# Side-chain swaps in a nanobody against an archaeal transposase domain protein

The target is the transposase IS111A/IS1328/IS1533 N-terminal domain-containing protein from a Nitrososphaeria archaeon.

Target sequence: MSGVYYVDTAISVDGKKRGKNKAHTVFDGEKPFKVRKLTELEDASEIYIDSLFLELYDEVLESLRKGVKVYLLKNKRLVKKLREENGLRKSDEVDAKLLSVIPKNHFK

Starting nanobody, numbered sequentially along the chain: QVQLQESGGGLVQPGGSLRLSCAASGTSIRINILGWYRQAPGKERELVASIFSSGRTFYAESVEGRFTISRDNVKNTLYLQMNSLKPEDTAMYYCRDLNYLSWGQGTQVTVSS

Backbone model:
């Protein structure tokens, strides 16, 4: 689906750029990939995220100013519960894909 | 190779019912995450319902209470029972196996008086 992204968000410590760093894992409906900031999703119309942290506020606000709809999962524990119930291993790619099978009304 | 083939679409009047089927081959659907999606003309494809290997299900708010997703592991087939159909449900309906990221070719549902 064009412009719709599902993101397992990552925290960037101190905003420092060195080392390995935490990059968001994105699922676009077909394949996973990484971005360092949500604003790198230049064609986005809707972004679904699993968590919102203080470090993400600027990225989210910038996306909103560009007209992107950003939706936050209401129950942060749901992705872990689905993984455990279904025998899935912990991975950022699995977590991003799971957001794509949770309907919009579970996001705010 | 995983293949999914939808069937059961058609033309119905508002308030009617249809049952969509998605026959799977190349995988057993028992342990997979499966979903029904739909796409109306001029709109993006949207999730309608999903079912997990545990039996847990989710429904889009617009269809909750009217649609039921289920599967038959013996026939290796996913179903969508659609009741109380509305013109807004008119769309091409697709099944998907999220484990393989596979799509079916779709089946048209048209709800019109």
């Amino acid at each position: 689906m064009s412009g719709v992204y599902y993101v397992d968000t990552a925290i960037s410590v101190d905003g420092k750029k060195r080392g390995k760093n935490k990059a968001h894992t994105v699922f676009d409906g077909e394949k996973p990939f990484k971005v360092r900031k949500l604003t790198e999703l230049e064609d986005a119309s809707e972004i679904y995220i699993d968590s919102l942290f203080l470090e993400l506020y600027d990225e989210v606000l910038e996306s909103l100013r560009k007209g992107v709809k950003v939706y936050l999962l209401k129950n942060k524990r749901l992705v872990k519960k689905l993984r455990e119930e279904n025998g899935l291993r912990k991975s950022d790619e699995v977590d991003a894909k799971l957001l794509s099978v949770i309907p919009k009304n579970h996001f705010k | 190779q995983v293949q999914l083939q939808e069937s059961g679409g058609g033309l119905v009047q508002p308030g009617g019912s249809l049952r969509l089927s998605c026959a799977a081959s190349g995988t057993s659907i028992r342990i997979n995450i499966l979903g029904w999606y739909r796409q109306a003309p001029g709109k993006e494809r949207e999730l309608v319902a999903s079912i997990f290997s545990s039996g847990r299900t989710f429904y889009a708010e617009s269809v909750e209470g009217r649609f039921t997703i289920s599967r038959d592991n013996v026939k290796n087939t996913l179903y969508l029972q659609m009741n109380s159909l509305k013109p807004e449900d008119t769309a091409m309906y697709y099944c998907r196996d999220l484990n393989y990221l596979s799509w079916g070719q779709g089946t048209q549902v048209t709800v019109s008086s």

All structures and binding outcomes here are computed predictions, not measurements.

## The CDR loops against the target's helices

The first mutant is F52→L/F58→L/L98→A. In CDR2, F52 rests on target L82, N86, L98 and V101, and F58 on target L78, L82, P103 and H106. The binder's own L98, in CDR3, meets target K97 and V101. Carrying these swaps, the binder is predicted to bind far worse than the starting design. No reliable pose emerges, perhaps because three nonpolar side chains shrink at once.

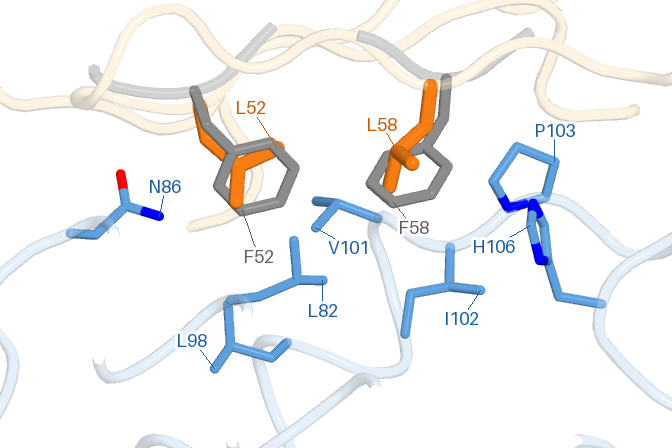
F58→L and F52→L, with old side chains gray, new ones orange, and target residues including L82, V101 and P103 blue. Dashes in these pictures mark polar contacts in a single prediction; the text follows the consensus of the predictions, so the two can differ.

In S54→A/R96→G, CDR2's S54 lies against target E85 and hydrogen-bonds through its backbone to N86. CDR3's R96 forms a salt bridge with target E30 and a hydrogen bond to the G29 backbone. Following these swaps, the target is expected to be bound less well. A54 keeps the backbone bond but leaves E85, and G96 makes no lasting contact. Either loss, or glycine's flexibility, could be responsible.

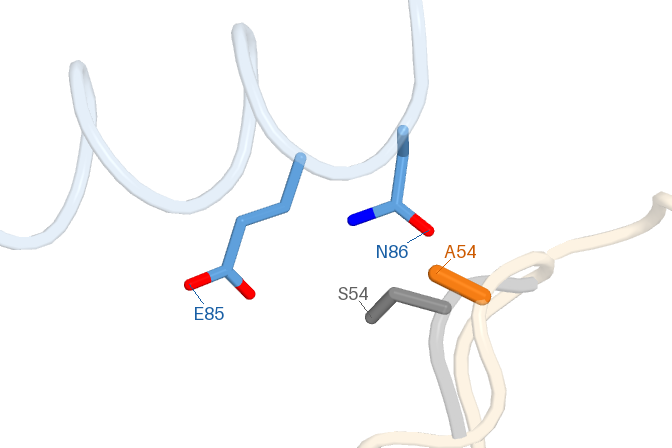
S54→A beside target E85 and N86.

I33→R/S54→D/R56→E alters S54 again, along with CDR1's I33, which sits on target V101, and CDR2's R56, which pairs with target E85 near the like-charged K81. Predicted binding suffers badly, and the complex has no dependable pose. Two acids near E85 and a charge against V101 are all plausible liabilities.

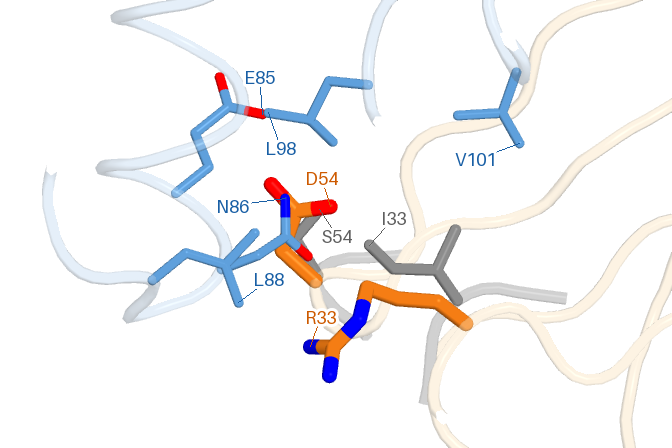
I33→R and S54→D, laid onto the earlier design's pose, with target E85, N86 and V101.

I33→M/F52→Y/S53→Y replaces two residues touching target V101, plus CDR2's S53, which hydrogen-bonds to target N86 through both backbone and side chain. The computed verdict is strongly destabilizing for binding. The binder is not placed with confidence, so crowding is only a guess.

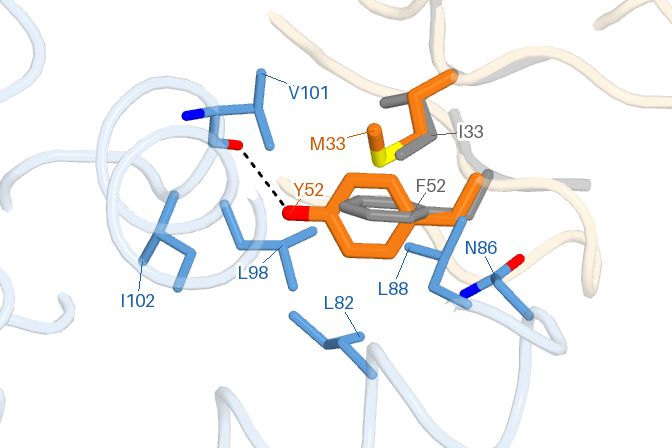
F52→Y and I33→M near target L82, N86 and V101.

F52→V alone removes the ring lying between target L82 and V101. Binding-wise, this mutant is predicted to be severely impaired. It finds no convincing pose, probably because short, branched valine cannot span the gap between these helical residues.

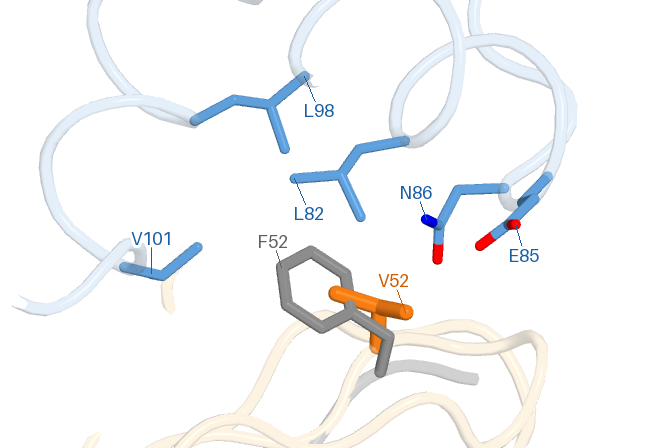
F52→V with target L82, N86, L98 and V101.

## CDR3 and the target's F27–E30 stretch

R96→S/L101→G changes the arginine paired with target E30 and the CDR3 leucine resting on target F27. In the model, this mutant engages the target more strongly than the starting design does, and it becomes the working design. S96 has no stable contact, and G101 only grazes target G29 and E30. In the framework, however, Y37 gains a hydrogen bond to the target's S100 backbone, and E44 reaches target V4 and S45. F52 loses touch with target L98. A less bulky CDR3 may let the framework settle closer, and the E30 salt bridge appears dispensable here.

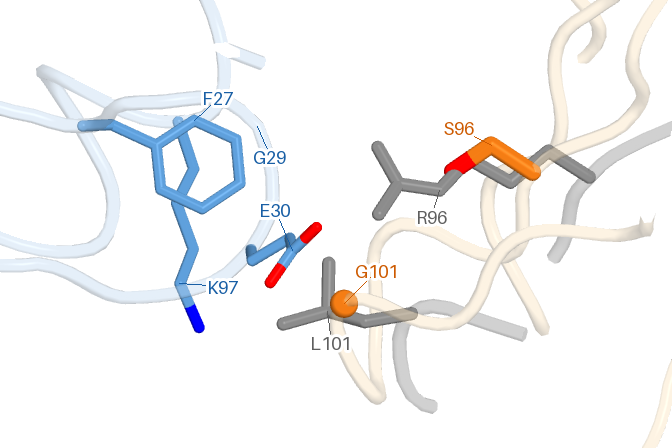
L101→G and R96→S with target F27, G29, E30 and K97.

## The surface around target L82 and V101

F52→Y adds a hydroxyl to the ring that now contacts target L82, N86 and V101. Carrying it, the binder is predicted to bind worse than the working design. Y52 keeps these contacts and adds a hydrogen bond to the V101 backbone. That bond may not repay the cost of burying a polar group.

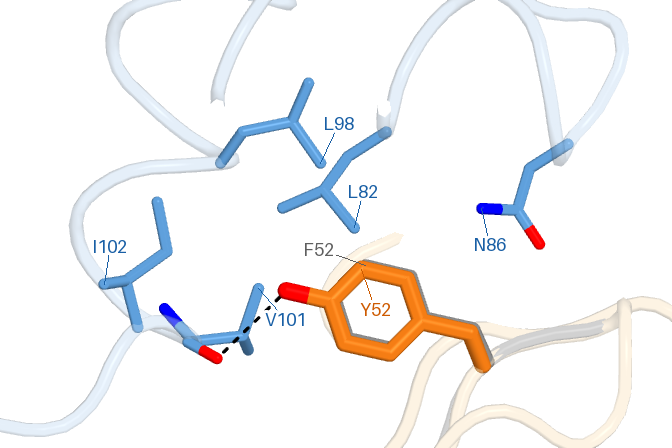
F52→Y with target L82, N86 and V101.

I33→H replaces the aliphatic side chain on target V101. Following this swap, the target is expected to be bound much less well. H33 still touches V101, but binder Y37 loses its bond to target S100 and binder S50 stops packing against V101. Despite new contacts with target L88 and L98, the polar ring seems to shift the binder unfavorably.

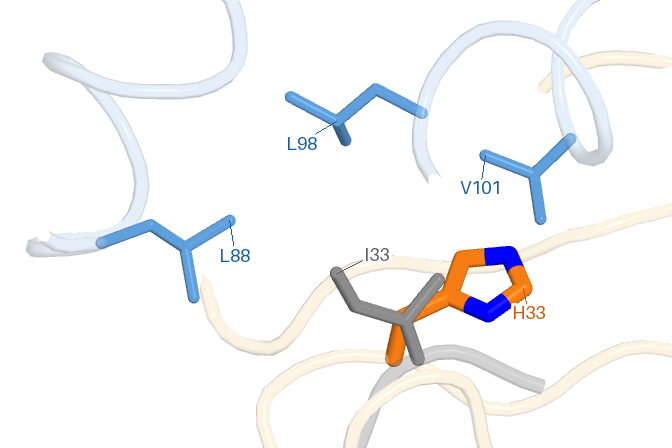
I33→H with target L88, L98 and V101.

F58→N puts a small amide in place of the ring covering target L78, L82, P103 and H106. Modelled binding suffers. N58 retains only P103, and binder S53 loses its backbone bond to target N86. Asparagine is probably too short and polar for this largely hydrophobic patch.

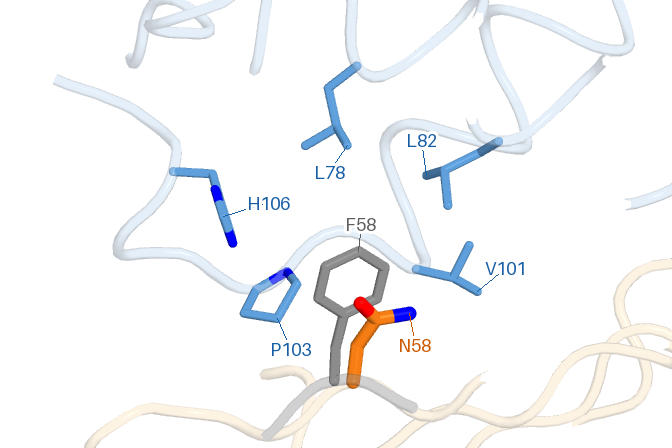
F58→N with target L78, L82, P103 and H106.

F52→M exchanges the ring on target L82, N86 and V101 for a flexible chain. The computed verdict is neutral for binding, and the working design keeps F52. M52 holds L82 and V101, though it leaves N86 and a few neighboring contacts lapse. Taken with valine and tyrosine, this suggests that the site needs nonpolar reach more than aromaticity.

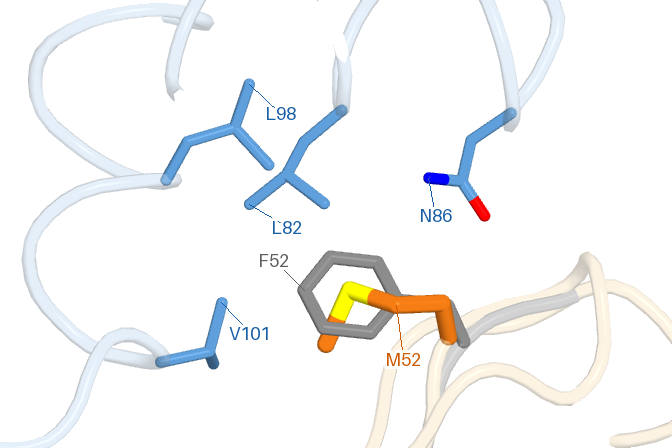
F52→M with target L82, N86 and V101.

In R56→F/L98→H, R56 pairs with target E85 and leans on L82, while binder L98 contacts target F27, K97 and V101. Binding-wise, the mutant is predicted to be greatly impaired. No trustworthy pose results. Removing the salt bridge and putting a polar ring on a nonpolar surface could each contribute.

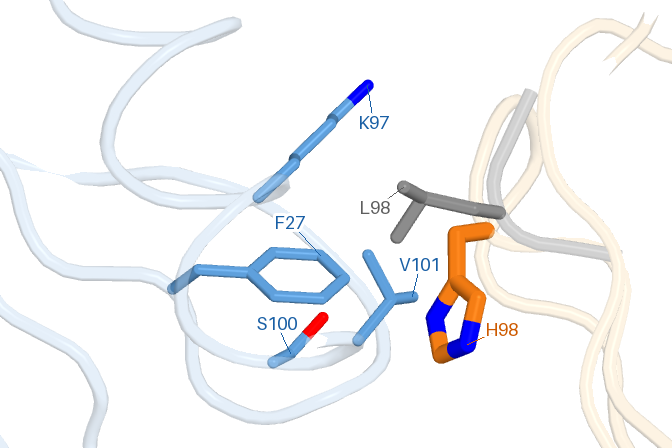
Binder L98→H with target F27, K97 and V101.

F58→M again replaces the ring on target L78, L82, P103 and H106. This mutant is predicted to engage the target more strongly than the working design, and the swap is carried forward. M58 touches only P103 and H106, so the contacts do not explain the gain. Methionine may fit more comfortably while keeping the hydrophobic character that asparagine lacks.

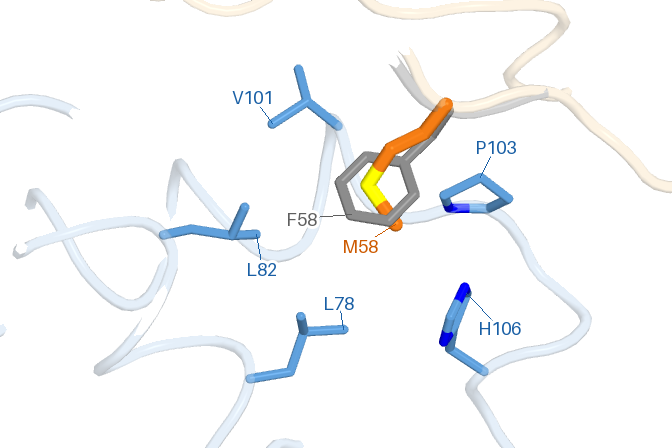
F58→M with target L78, L82, P103 and H106.

S50→D changes a CDR2 serine that nestles against target V101 and hydrogen-bonds to its backbone. Carrying aspartate, the binder is expected to bind far worse than the working design. Its position on the target becomes uncertain. A likely cause is burial of a charge that cannot donate a hydrogen bond to a backbone carbonyl.

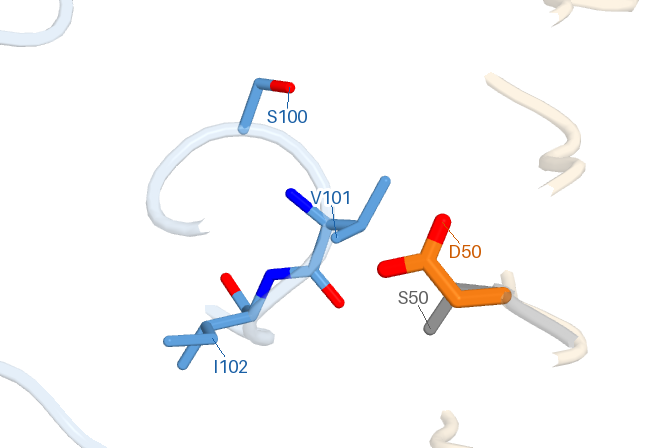
S50→D, laid onto the earlier design's pose, with target S100, V101 and I102.

## The rim and the contacts near target N86 and K97

In S28→I/T57→I/N99→S, neither CDR1's S28 nor CDR2's T57 makes persistent contact, and CDR3's N99 only brushes target K97. Following these swaps, the target is predicted to be bound less well. The new residues are equally peripheral, but binder L98 loses target V101 while binder S54 regains target E85. The cause is unclear and may be an indirect change in loop shape.

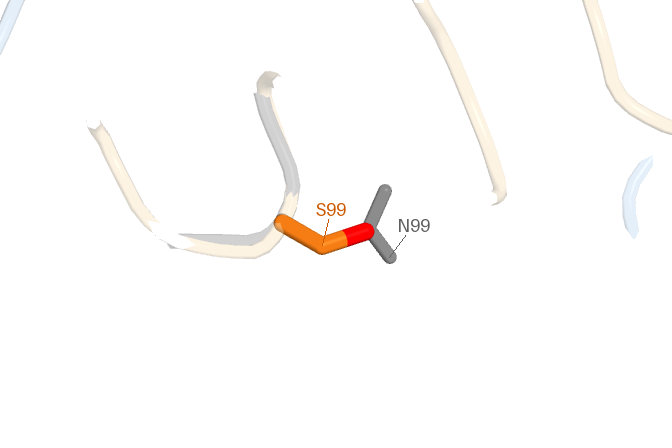
N99→S, with no target residue close enough to be drawn.

S50→T/G101→Q enlarges the serine bonded to target V101 and the glycine skimming target G29 and E30. Computed binding suffers sharply. T50 keeps the serine's contacts and Q101 scarcely reaches E30, while binder S54 loses a bond to target N86 and binder R56 slips off target L82. Added bulk at either site may displace CDR2.

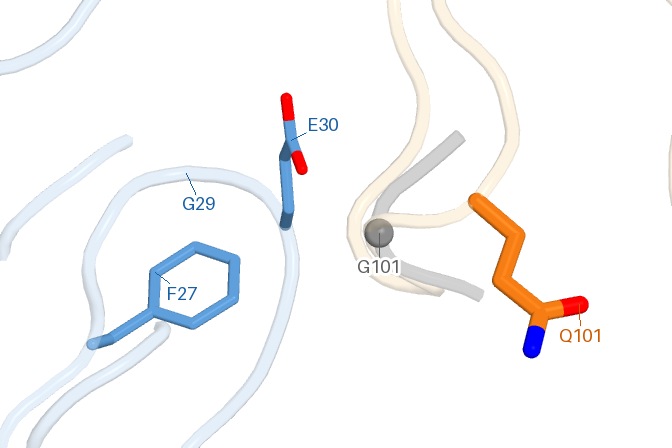
Binder G101→Q with target F27, G29 and E30.

R30→S/S53→R/L98→I changes CDR1's R30, which has no regular partner, S53, which bonds to target N86, and binder L98, which lies on target F27, K97 and V101. The predicted verdict is stabilizing for binding, and all three swaps enter the working design. R53 keeps the backbone bond and trades the serine's side-chain bond for packing against N86. I98 preserves the leucine's contacts, and binder N99 gains a backbone hydrogen bond to K97, though S54 loses a bond to N86. Isoleucine's branching may position CDR3 better, but no single swap can be credited.

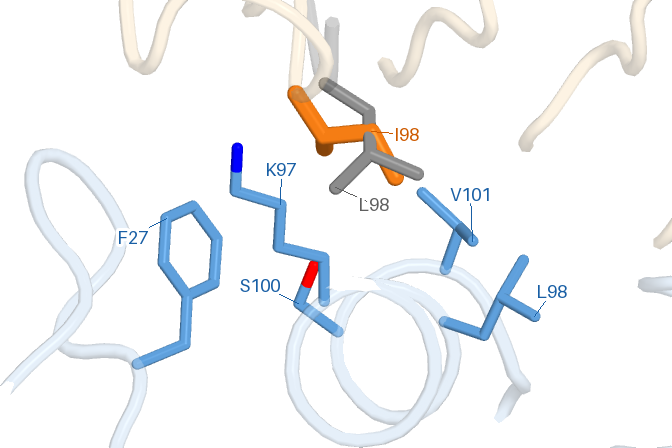
Binder L98→I with target F27, K97 and V101.

R56→N/M58→N/G101→L replaces the partner of target E85, the methionine on target P103 and H106, and the glycine near target F27, G29 and E30. Binding-wise, this mutant is predicted to be heavily impaired, and it lacks a credible pose. Asparagine at 58 is already unfavorable alone, and the lost salt bridge and restored CDR3 bulk may add to the cost.

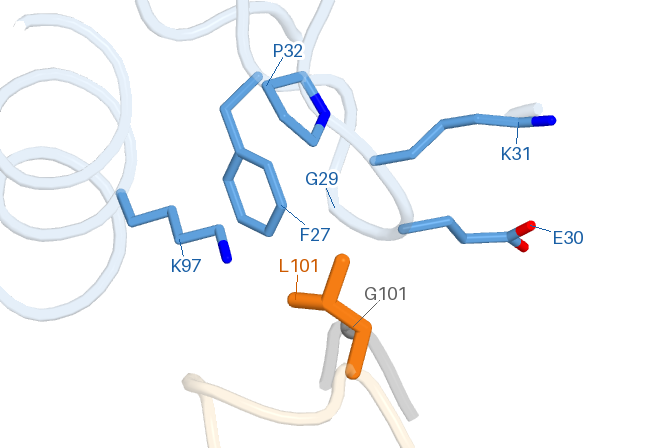
Binder G101→L with target F27, G29, E30 and K97.

In I29→V/N99→S, CDR1's I29 makes no sustained contact, and N99 bonds through its backbone to target K97. The mutant is expected to engage the target about as strongly as the working design, which stays unchanged. V29 remains off the interface and S99 keeps the bond, as suits an interaction that needs no particular side chain.

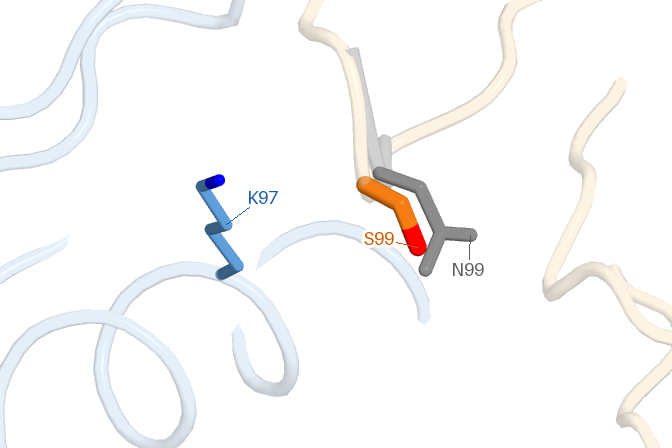
N99→S beside target K97.

## The resulting interface

The best design overall carries R30→S/S53→R/F58→M/R96→S/L98→I/L101→G. It is predicted to bind far better than the starting nanobody, with a confidently modelled interface.

Final sequence: QVQLQESGGGLVQPGGSLRLSCAASGTSISINILGWYRQAPGKERELVASIFRSGRTMYAESVEGRFTISRDNVKNTLYLQMNSLKPEDTAMYYCSDINYGSWGQGTQVTVSS

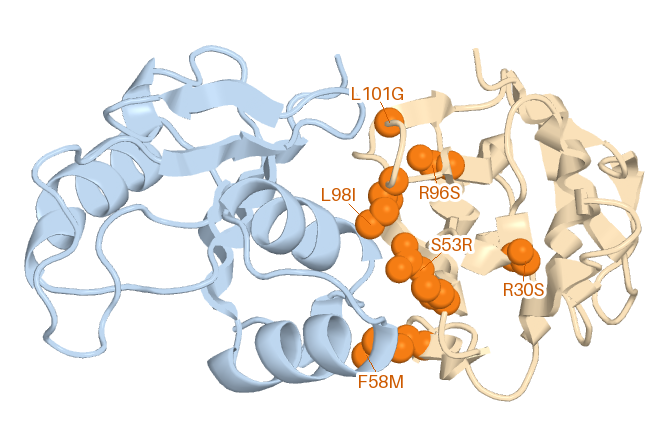
The whole final complex, with the target pale blue, the binder pale orange and side chains that differ from the start as orange spheres.

The predictions favor close, uncharged packing around target V101, supplied by binder I33, L47, F52 and I98, with serine at 50 bonding to the V101 backbone. Binder position 52 needs a long nonpolar side chain, phenylalanine or methionine, that also reaches target L82. At 58, methionine is preferred against target P103 and H106.

Around this core, the favored design keeps R56 opposite target E85 and backbone bonds from binder 53 and 54 to target N86 and from 99 to target K97. Serine at 96 together with glycine at 101 accompanies extra framework contacts through Y37 and E44.

The predictions disfavor histidine at 33, aspartate at 50, valine or tyrosine at 52, and asparagine at 58. Replacing R56 or enlarging binder G101 also looks risky, although both are tested only alongside other swaps.